Mutating a Minibinder Against OmpA

The target was the cell envelope biogenesis protein OmpA from Rhodobacterales.

Target sequence: MDDGAEGYMSPHLTPEGLPVCRQGPTCGTLNTDQFFGTDQHRIDARGRARLLNFFRSSEATVFSIAGHTDARASDAYNLRLSQRRANAVAAIVREAGKQVSQSVGYGERKPRATNNTAEGMSQNRRVEIICVR

Starting binder sequence: PSLLQQYFNVFDAFMDAFDEGGDLRALLEKLIREYSGAAREMVKEMLAAYNKLKDDPKKLEDAIVEIYVRQIQ

Backbone model:
Amino acid sequence: MDDGAEGYMSPHLTPEGLPVCRQGPTCGTLNTDQFFGTDQHRIDARGRARLLNFFRSSEATVFSIAGHTDARASDAYNLRLSQRRANAVAAIVREAGKQVSQSVGYGERKPRATNNTAEGMSQNRRVEIICVR
Amino acid sequence: PSLLQQYFNVFDAFMDAFDEGGDLRALLEKLIREYSGAAREMVKEMLAAYNKLKDDPKKLEDAIVEIYVRQIQ
């Protein structure tokens, strides 16, 4: 095992000596309002340039991308929107010459703040970028 | 495509047809033929939910969502 070991999370590790898949800490969070239009999953040229710079300048070589929404739309709608947004960010990771271990949209199912206030909903409208190694 | 992407593609296709009032049985039978392994097993579970819940669209939608969410958590 020769990747960074900051923050340890392993969904499945084997003692046979294979490299441990370690989930690093969140190394970036983007507010989806600043990168996507309402109900949109496309990133404009300025957003793309900002994300390319972030990924290219990172010491990480493998990223995991998690998309999230607030709870205002249906569960199914939000799962689909958040997945498409995660995929748009993942495409930029690959364009930067880096690898994506997974790209998953969780919709409204993993809130980081309450969905009962505008501030809480804003905190939930995010894509989390995890530096895996 | 990765397994997670296959799960999403199945879910997304279902929701497109569901939202448009398409023939959900025909879609699910087509998806069973198109997918294999764990993705096919998810489609089979969706077909079972459809057979049970086709007369209650809200419960059907909720069941399909839960089937998909179990795969990605």
């Amino acid at each position: 095992m020769d990747d960074g070991a900051e923050g340890y999370m392993s969904p499945h590790l084997t003692p046979e000596g294979l490299p441990v898949c370690r989930q690093g800490p969140t190394c970036g969070t983007l507010n989806t309002d600043q990168f996507f239009g309402t109900d949109q999953h496309r990133i404009d040229a300025r957003g793309r340039a900002r994300l390319l710079n972030f990924f290219r300048s990172s010491e990480a070589t493998v990223f995991s991308i998690a998309g999230h929404t607030d709870a205002r739309a249906s569960d199914a709608y939000n799962l689909r929107l958040s997945q498409r947004r995660a995929n748009a960010v993942a495409a930029i990771v690959r364009e930067a010459g880096k690898q994506v271990s997974q790209s998953v949209g969780y919709g409204e199912r993993k809130p980081r703040a309450t969905n009962n206030t505008a501030e809480g909903m804003s905190q939930n409208r995010r894509v989390e970028i995890i530096c895996v190694r | 495509p990765s397994l997670l992407q296959q799960y999403f593609n199945v879910f997304d296709a279902f929701m497109d047809a569901f939202d448009e009032g398409g023939d959900l049985r025909a879609l699910l039978e087509k998806l069973i033929r198109e997918y294999s392994g764990a993705a096919r097993e998810m489609v089979k579970e969706m077909l079972a939910a459809y057979n049970k819940l086709k007369d209650d669209p809200k419960k059907l939608e909720d069941a399909i969502v839960e089937i998909y969410v179990r795969q990605i958590q």

Every structure and binding effect described here was predicted by computation, not measured.

1. The first mutant carried Lys52→Leu/Glu66→Gln. In the starting binder, Lys52 on helix 3 had no stable target contact, while Glu66 on helix 4 formed a salt bridge with target Arg109 but lay near target Asp75. Predicted binding surpassed that of the starting design, and the mutant became the parent for further mutation. Leu52 stayed off the interface, and Gln66 only grazed Arg109. Relief of repulsion from Asp75 may have outweighed the lost bridge, although the two mutations were not separated.

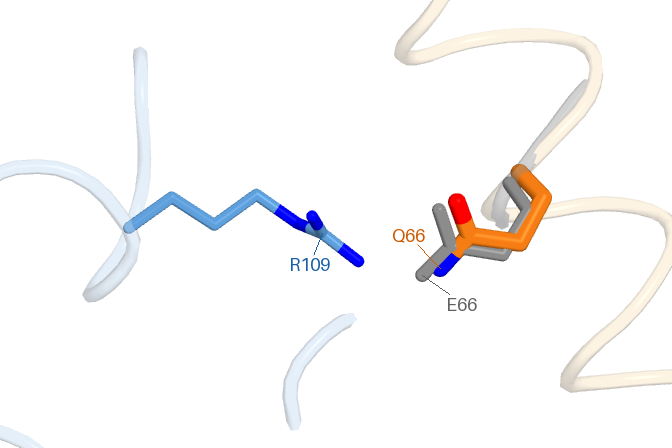
Glu66→Gln beside target Arg109, with the old side chain in gray, the new one in orange and the target in blue. Only one of the repeated predictions is pictured each time, with dashes for its possible hydrogen bonds; a bond that most other predictions lack is treated as absent in the text.

2. Lys59→Ala/Gln66→Glu changed two helix 4 residues, a lysine away from the interface and the glutamine grazing target Arg109. The pair produced weaker modelled binding, and the parent was retained. Glu66 regained its salt bridge but again approached target Asp75, suggesting that the like charge cost more than the bridge returned.

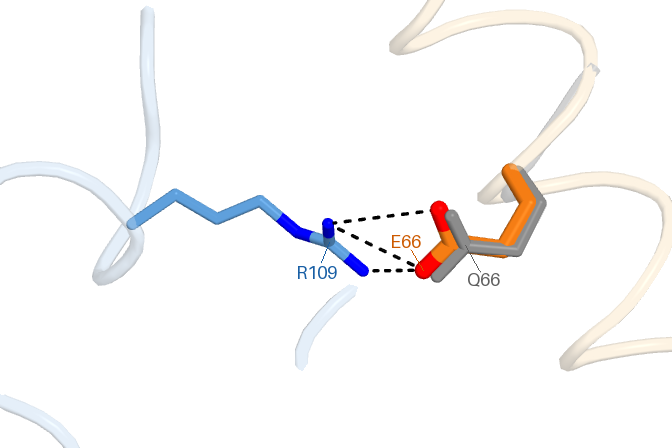
Gln66→Glu beside target Arg109.

3. Asp16→Arg reversed the charge of a helix 1 residue that had paired with target Arg80. After this mutation, predicted affinity was far lower. Arg16 lay near target Arg84, the salt bridge was gone, and binder Asp12 lost its backbone hydrogen bond to Arg80. This arginine-rich patch probably repelled the added positive charge.

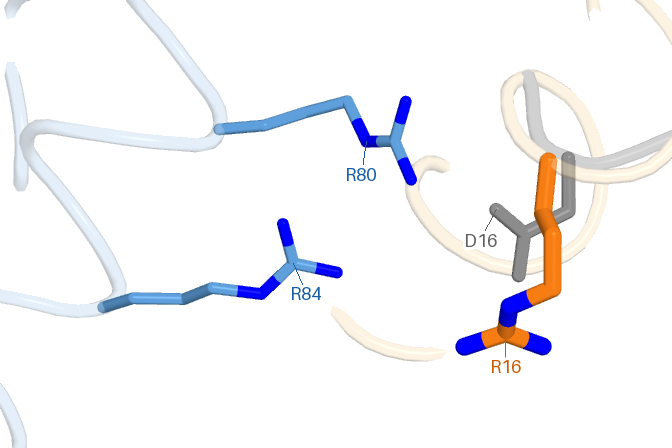
Asp16→Arg with target Arg80 and Arg84.

4. Met15→Phe/Ala26→Glu/Gln66→Glu replaced a helix 1 methionine resting on target Ala76 and Arg80, a noncontacting helix 2 alanine, and the glutamine near target Arg109. Computed binding trailed that of the parent. Phe15 kept the methionine's partners and binder Val65 gained contact with target Asp75, but Glu66 again lay between Asp75 and Arg109, and binder Asp12 lost its backbone hydrogen bond. Glu66 was a plausible cause, though the others could have contributed.

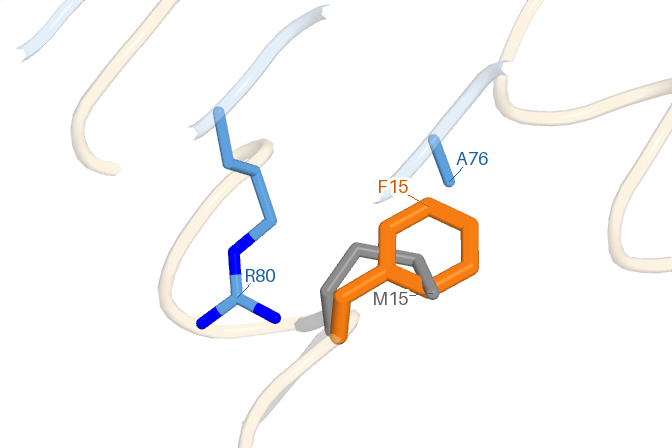
Met15→Phe with target Ala76 and Arg80.

5. Lys59→Ala alone removed a helix 4 charge that had no lasting contact with the target. It left predicted binding essentially unaltered and was not kept. Ala59 made no contact either, so the loss in mutant 2 probably came from Gln66→Glu.

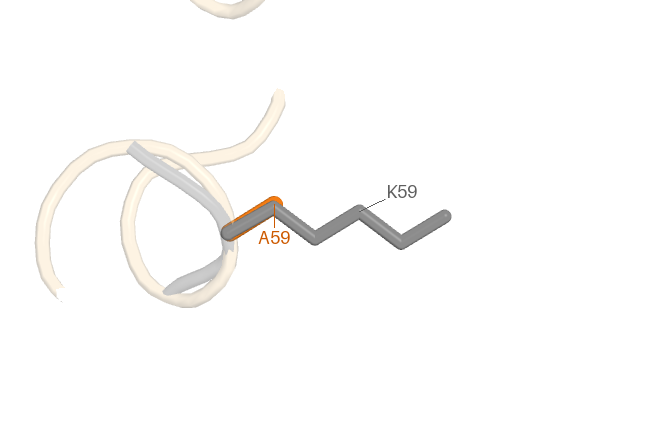
Lys59→Ala, with no target residue near enough to be drawn.

6. Phe8→Ile/Asp12→Ala/Val69→Ile altered three interface residues. On helix 1, Phe8 had leaned against target Arg80 and Gln83, and Asp12 had bridged target Arg80 and Arg84; on helix 4, Val69 had touched target Leu79 and Arg109. Afterward, the expected affinity was much lower. The mutant could not be placed reliably on the target. Losing the ring or the salt bridges could have explained this, but no mutation was isolated.

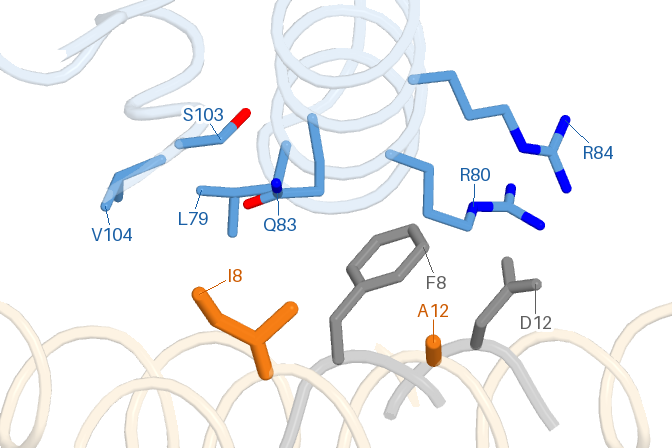
Phe8→Ile/Asp12→Ala amid target residues including Arg80, Gln83 and Arg84.

7. Val65→Phe/Gln66→Glu enlarged a helix 4 valine lying against target Ala76 and restored the acid near target Arg109. Predicted binding fell far behind that of the parent, and no dependable complex emerged. Because earlier mutants bearing Glu66 had suffered less, the bulky ring at position 65 probably did not fit.

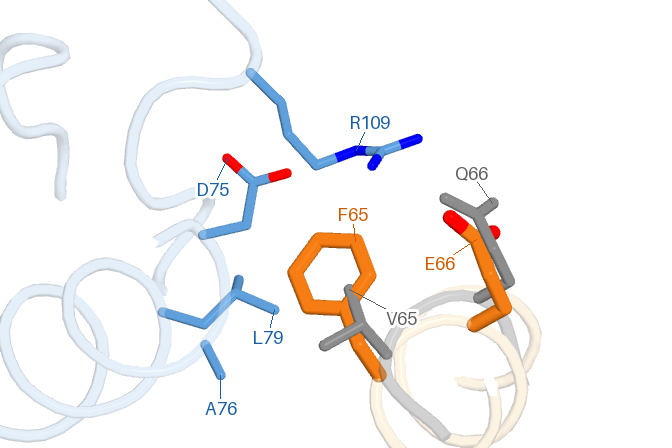
Val65→Phe/Gln66→Glu with target Asp75, Ala76, Leu79 and Arg109.

8. Pro1→Gln/Glu34→Lys/Gln66→Glu changed the binder's first residue and a helix 2 residue, neither in steady contact, along with the glutamine brushing target Arg109. The combination produced weaker computed binding. Gln1 and Lys34 remained off the interface, while Glu66 bridged Arg109 near target Asp75 and binder Asp12 lost its backbone hydrogen bond. The result again suggested a penalty for Glu66.

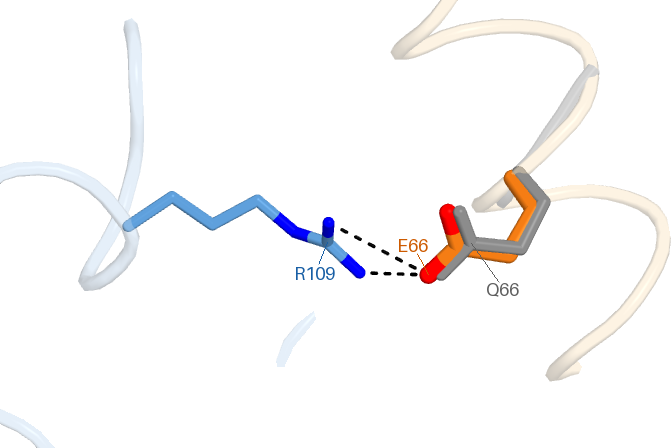
Gln66→Glu next to target Arg109.

9. Asp12→Arg/Met15→Ser/Glu61→Asp replaced the acid paired with target Arg80 and Arg84, the methionine covering target Ala76 and Arg80, and a helix 4 glutamate skimming target Ser74 and Ala76. After these mutations, modelled affinity was far lower. The new contacts could not be assigned, but an arginine facing two others and a serine too small to pack were both likely liabilities.

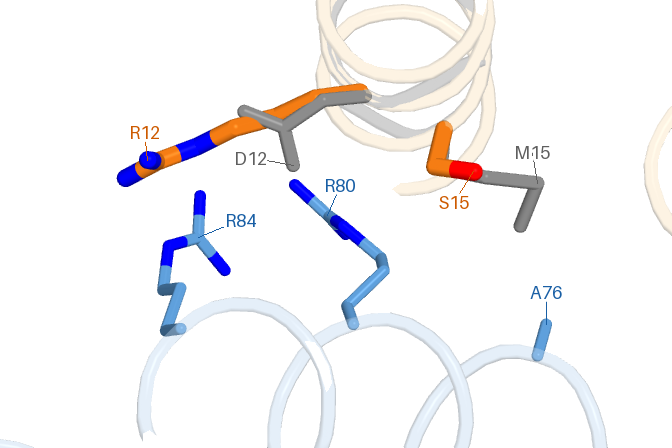
Asp12→Arg/Met15→Ser superimposed on the parent's pose, with target Ala76, Arg80 and Arg84.

10. Met15→Phe/Asp19→Asn/Gln66→Glu changed the methionine on target Ala76 and Arg80, a helix 1 aspartate bridging Arg80, and the glutamine near target Arg109. Predicted binding surpassed that of the parent, and all three mutations were carried forward. Phe15 packed where methionine had, Asn19 only brushed Arg80, and Glu66 bridged Arg109 beside target Asp75. Comparison with mutant 4 pointed toward Asn19, although that mutant had also carried Ala26→Glu.

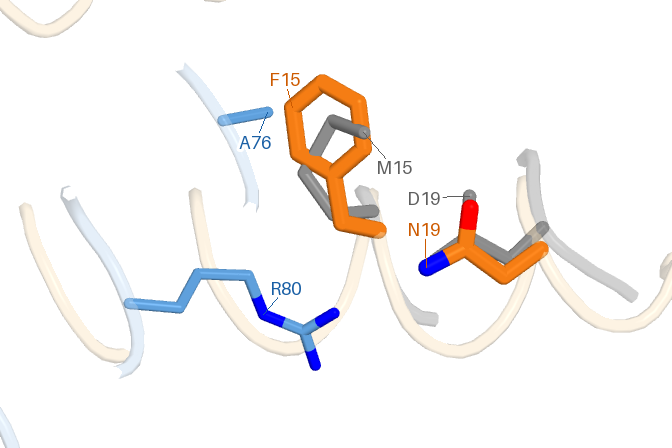
Met15→Phe/Asp19→Asn with target Ala76 and Arg80.

11. Phe15→Glu/Glu61→Tyr/Glu66→Leu replaced the ring on target Ala76 and Arg80, the glutamate skimming target Ser74 and Ala76, and the glutamate bridging target Arg109. Together they produced much weaker predicted binding, with no trustworthy bound arrangement. A charge at the packing site of position 15 may have been costly, but its effect could not be separated from the others.

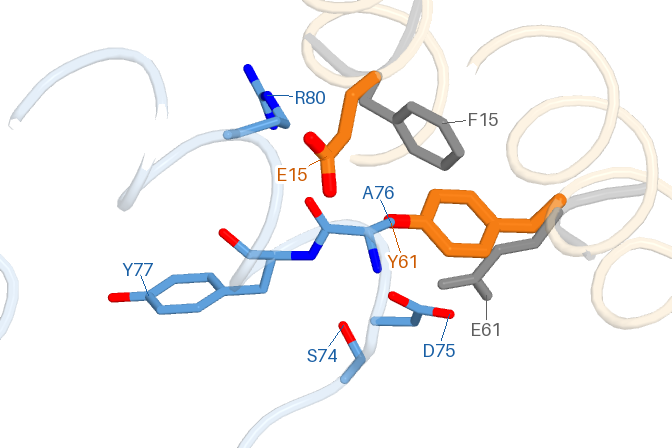
Phe15→Glu/Glu61→Tyr overlaid on the parent's pose, near target residues including Ser74, Ala76 and Arg80.

12. Leu4→Asn put a small polar residue early in helix 1, where leucine had rested against target Gln102. After the mutation, computed affinity was higher, and this mutant became the parent. Asn4 touched target Gln102 and Val104 only lightly, but binder Gln5 gained a hydrogen bond to target Asn87. The benefit may therefore have been indirect, with the helix settling so that a neighbor could bond.

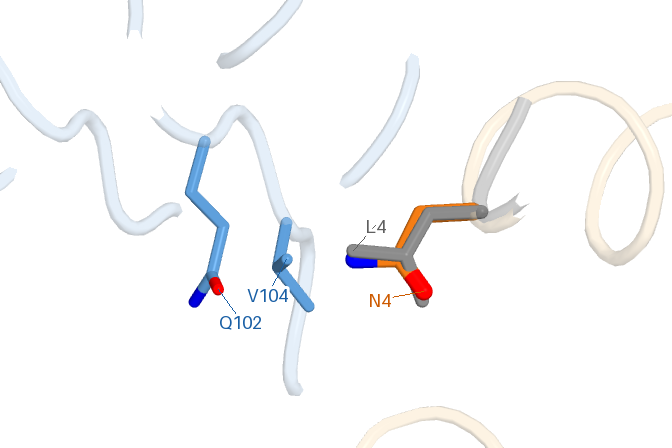
Leu4→Asn with target Gln102 and Val104.

13. Phe11→Gln/Asp12→Asn/Val69→Lys changed a helix 1 ring spanning target Ala76, Leu79 and Arg80, the acid bridging target Arg80 and Arg84, and the valine against target Leu79 and Arg109. Modelled binding trailed far behind that of the parent, and the binder's placement became uncertain. Lost hydrophobic packing, lost charge pairing and a lysine near Arg109 were all possible causes.

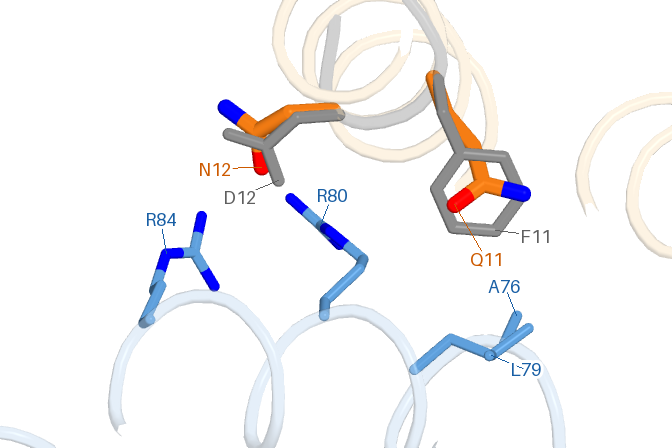
Phe11→Gln/Asp12→Asn superimposed on the parent's pose, with target Ala76, Leu79, Arg80 and Arg84.

14. Phe8→Asp exchanged the ring lying on target Arg80 and Gln83 for a short acid. It produced far weaker predicted binding, and no reliable complex was obtained. Despite the nearby target arginines, negative charge apparently could not substitute for broad nonpolar contact here.

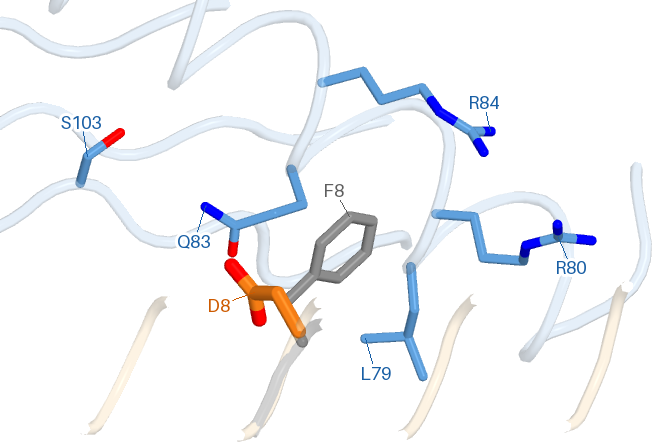
Phe8→Asp overlaid on the parent's pose, near target residues including Arg80, Gln83 and Arg84.

15. Phe15→Lys placed a flexible, positive side chain where the ring had covered target Ala76 and Arg80. Afterward, the expected affinity was much lower, with no well-defined docking position. Methionine and phenylalanine had both been accommodated, so the site seemed to need nonpolar bulk, and Arg80 may also have repelled the lysine.

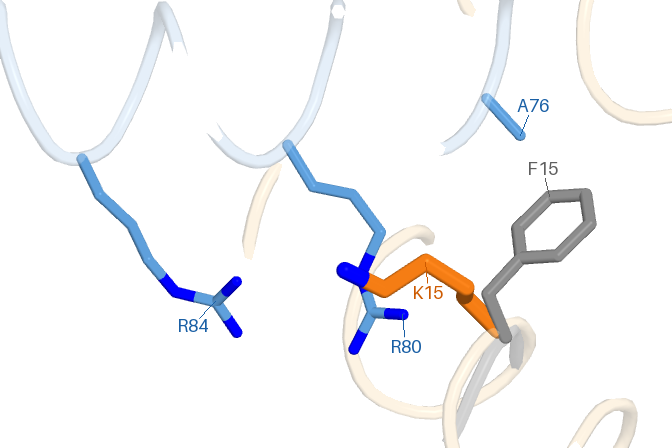
Phe15→Lys superimposed on the parent's pose, with target Ala76, Arg80 and Arg84.

16. Asn19→Asp restored the original acid where asparagine had lightly touched target Arg80. Predicted binding fell far short of the parent's, even though Asp19 re-formed its salt bridge with Arg80. This single reversion showed that the neutral amide was preferred and supported its role in mutant 10. The contacts did not explain why.

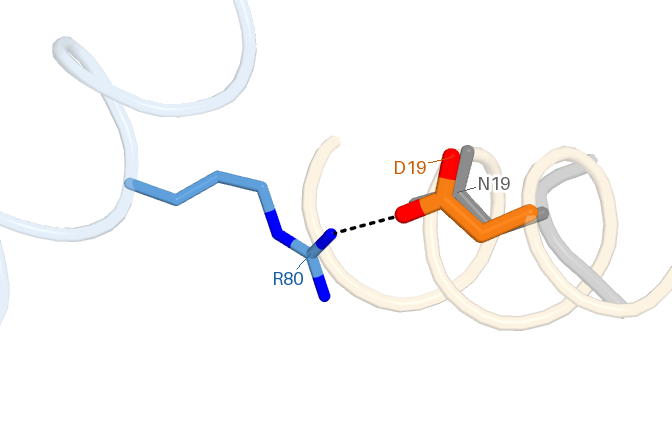
Asn19→Asp beside target Arg80.

17. Phe8→Met substituted a flexible hydrophobic chain for the ring against target Arg80 and Gln83. It produced much weaker computed binding, and the new contacts could not be established. Hydrophobicity alone seemed insufficient; the flat, rigid face of the ring probably mattered.

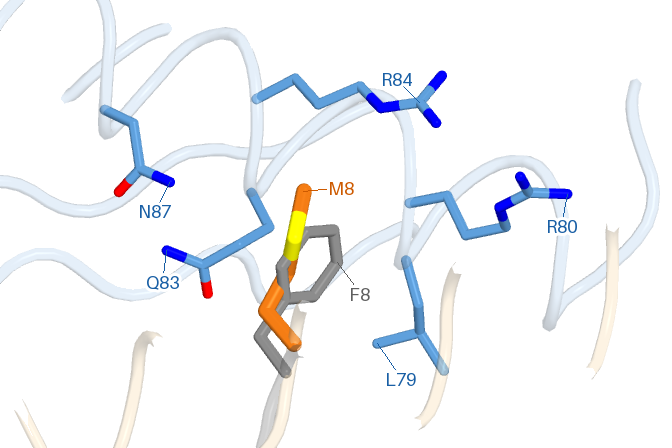
Phe8→Met with target Leu79, Arg80, Gln83, Arg84 and Asn87.

18. Phe8→His/Val65→Ala put a smaller, more polar ring at the site facing target Arg80 and Gln83 and shortened the valine touching target Asp75 and Ala76. After both mutations, predicted affinity was far lower, and no convincing complex formed. The other position 8 mutants made histidine a likely cause, although lost packing at position 65 could have contributed.

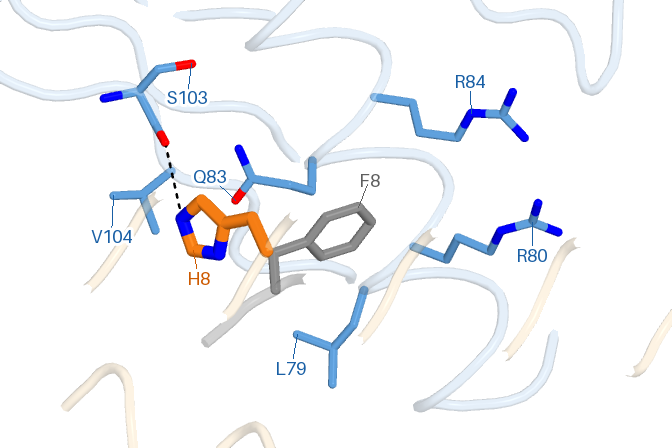
Phe8→His amid target residues including Leu79, Arg80, Gln83 and Arg84.

The best design overall was mutant 12, which differed from the start by Leu4→Asn/Met15→Phe/Asp19→Asn/Lys52→Leu. It was predicted to bind far better than the starting design, through a confidently modelled interface.

Final binder sequence: PSLNQQYFNVFDAFFDAFNEGGDLRALLEKLIREYSGAAREMVKEMLAAYNLLKDDPKKLEDAIVEIYVRQIQ

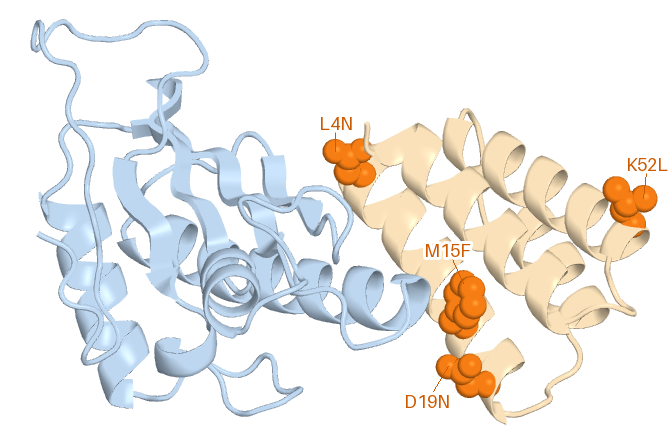
The whole final complex, with the target in pale blue, the binder in pale orange and side chains that differ from the start as orange spheres.

The predictions favored a binder whose helix 1 surrounded target Arg80 with aromatic rings and acids. Binder Phe8, Phe11 and Phe15 together covered target Ala76, Leu79, Arg80 and Gln83, while binder Asp12 bridged target Arg80 and Arg84, and binder Asp16 bridged Arg80. Neutral asparagine was preferred at binder position 19 and also at position 4, where it accompanied a hydrogen bond from binder Gln5 to target Asn87. On helix 4, Val65, Tyr68, Val69 and Ile72 supplied largely nonpolar packing across target Ala76, Leu79 and Val104. Binder Glu66 remained, although comparisons in an earlier parent suggested that glutamine better suited a site near target Asp75.

The predictions disfavored replacing binder Phe8, even with methionine, placing positive charge at positions 15 or 16, and restoring the acid at position 19. Less directly, combined mutations argued against removing binder Asp12, making positions 11 or 69 polar, or resizing Val65. An additional salt bridge was not in itself a sign of tighter predicted binding.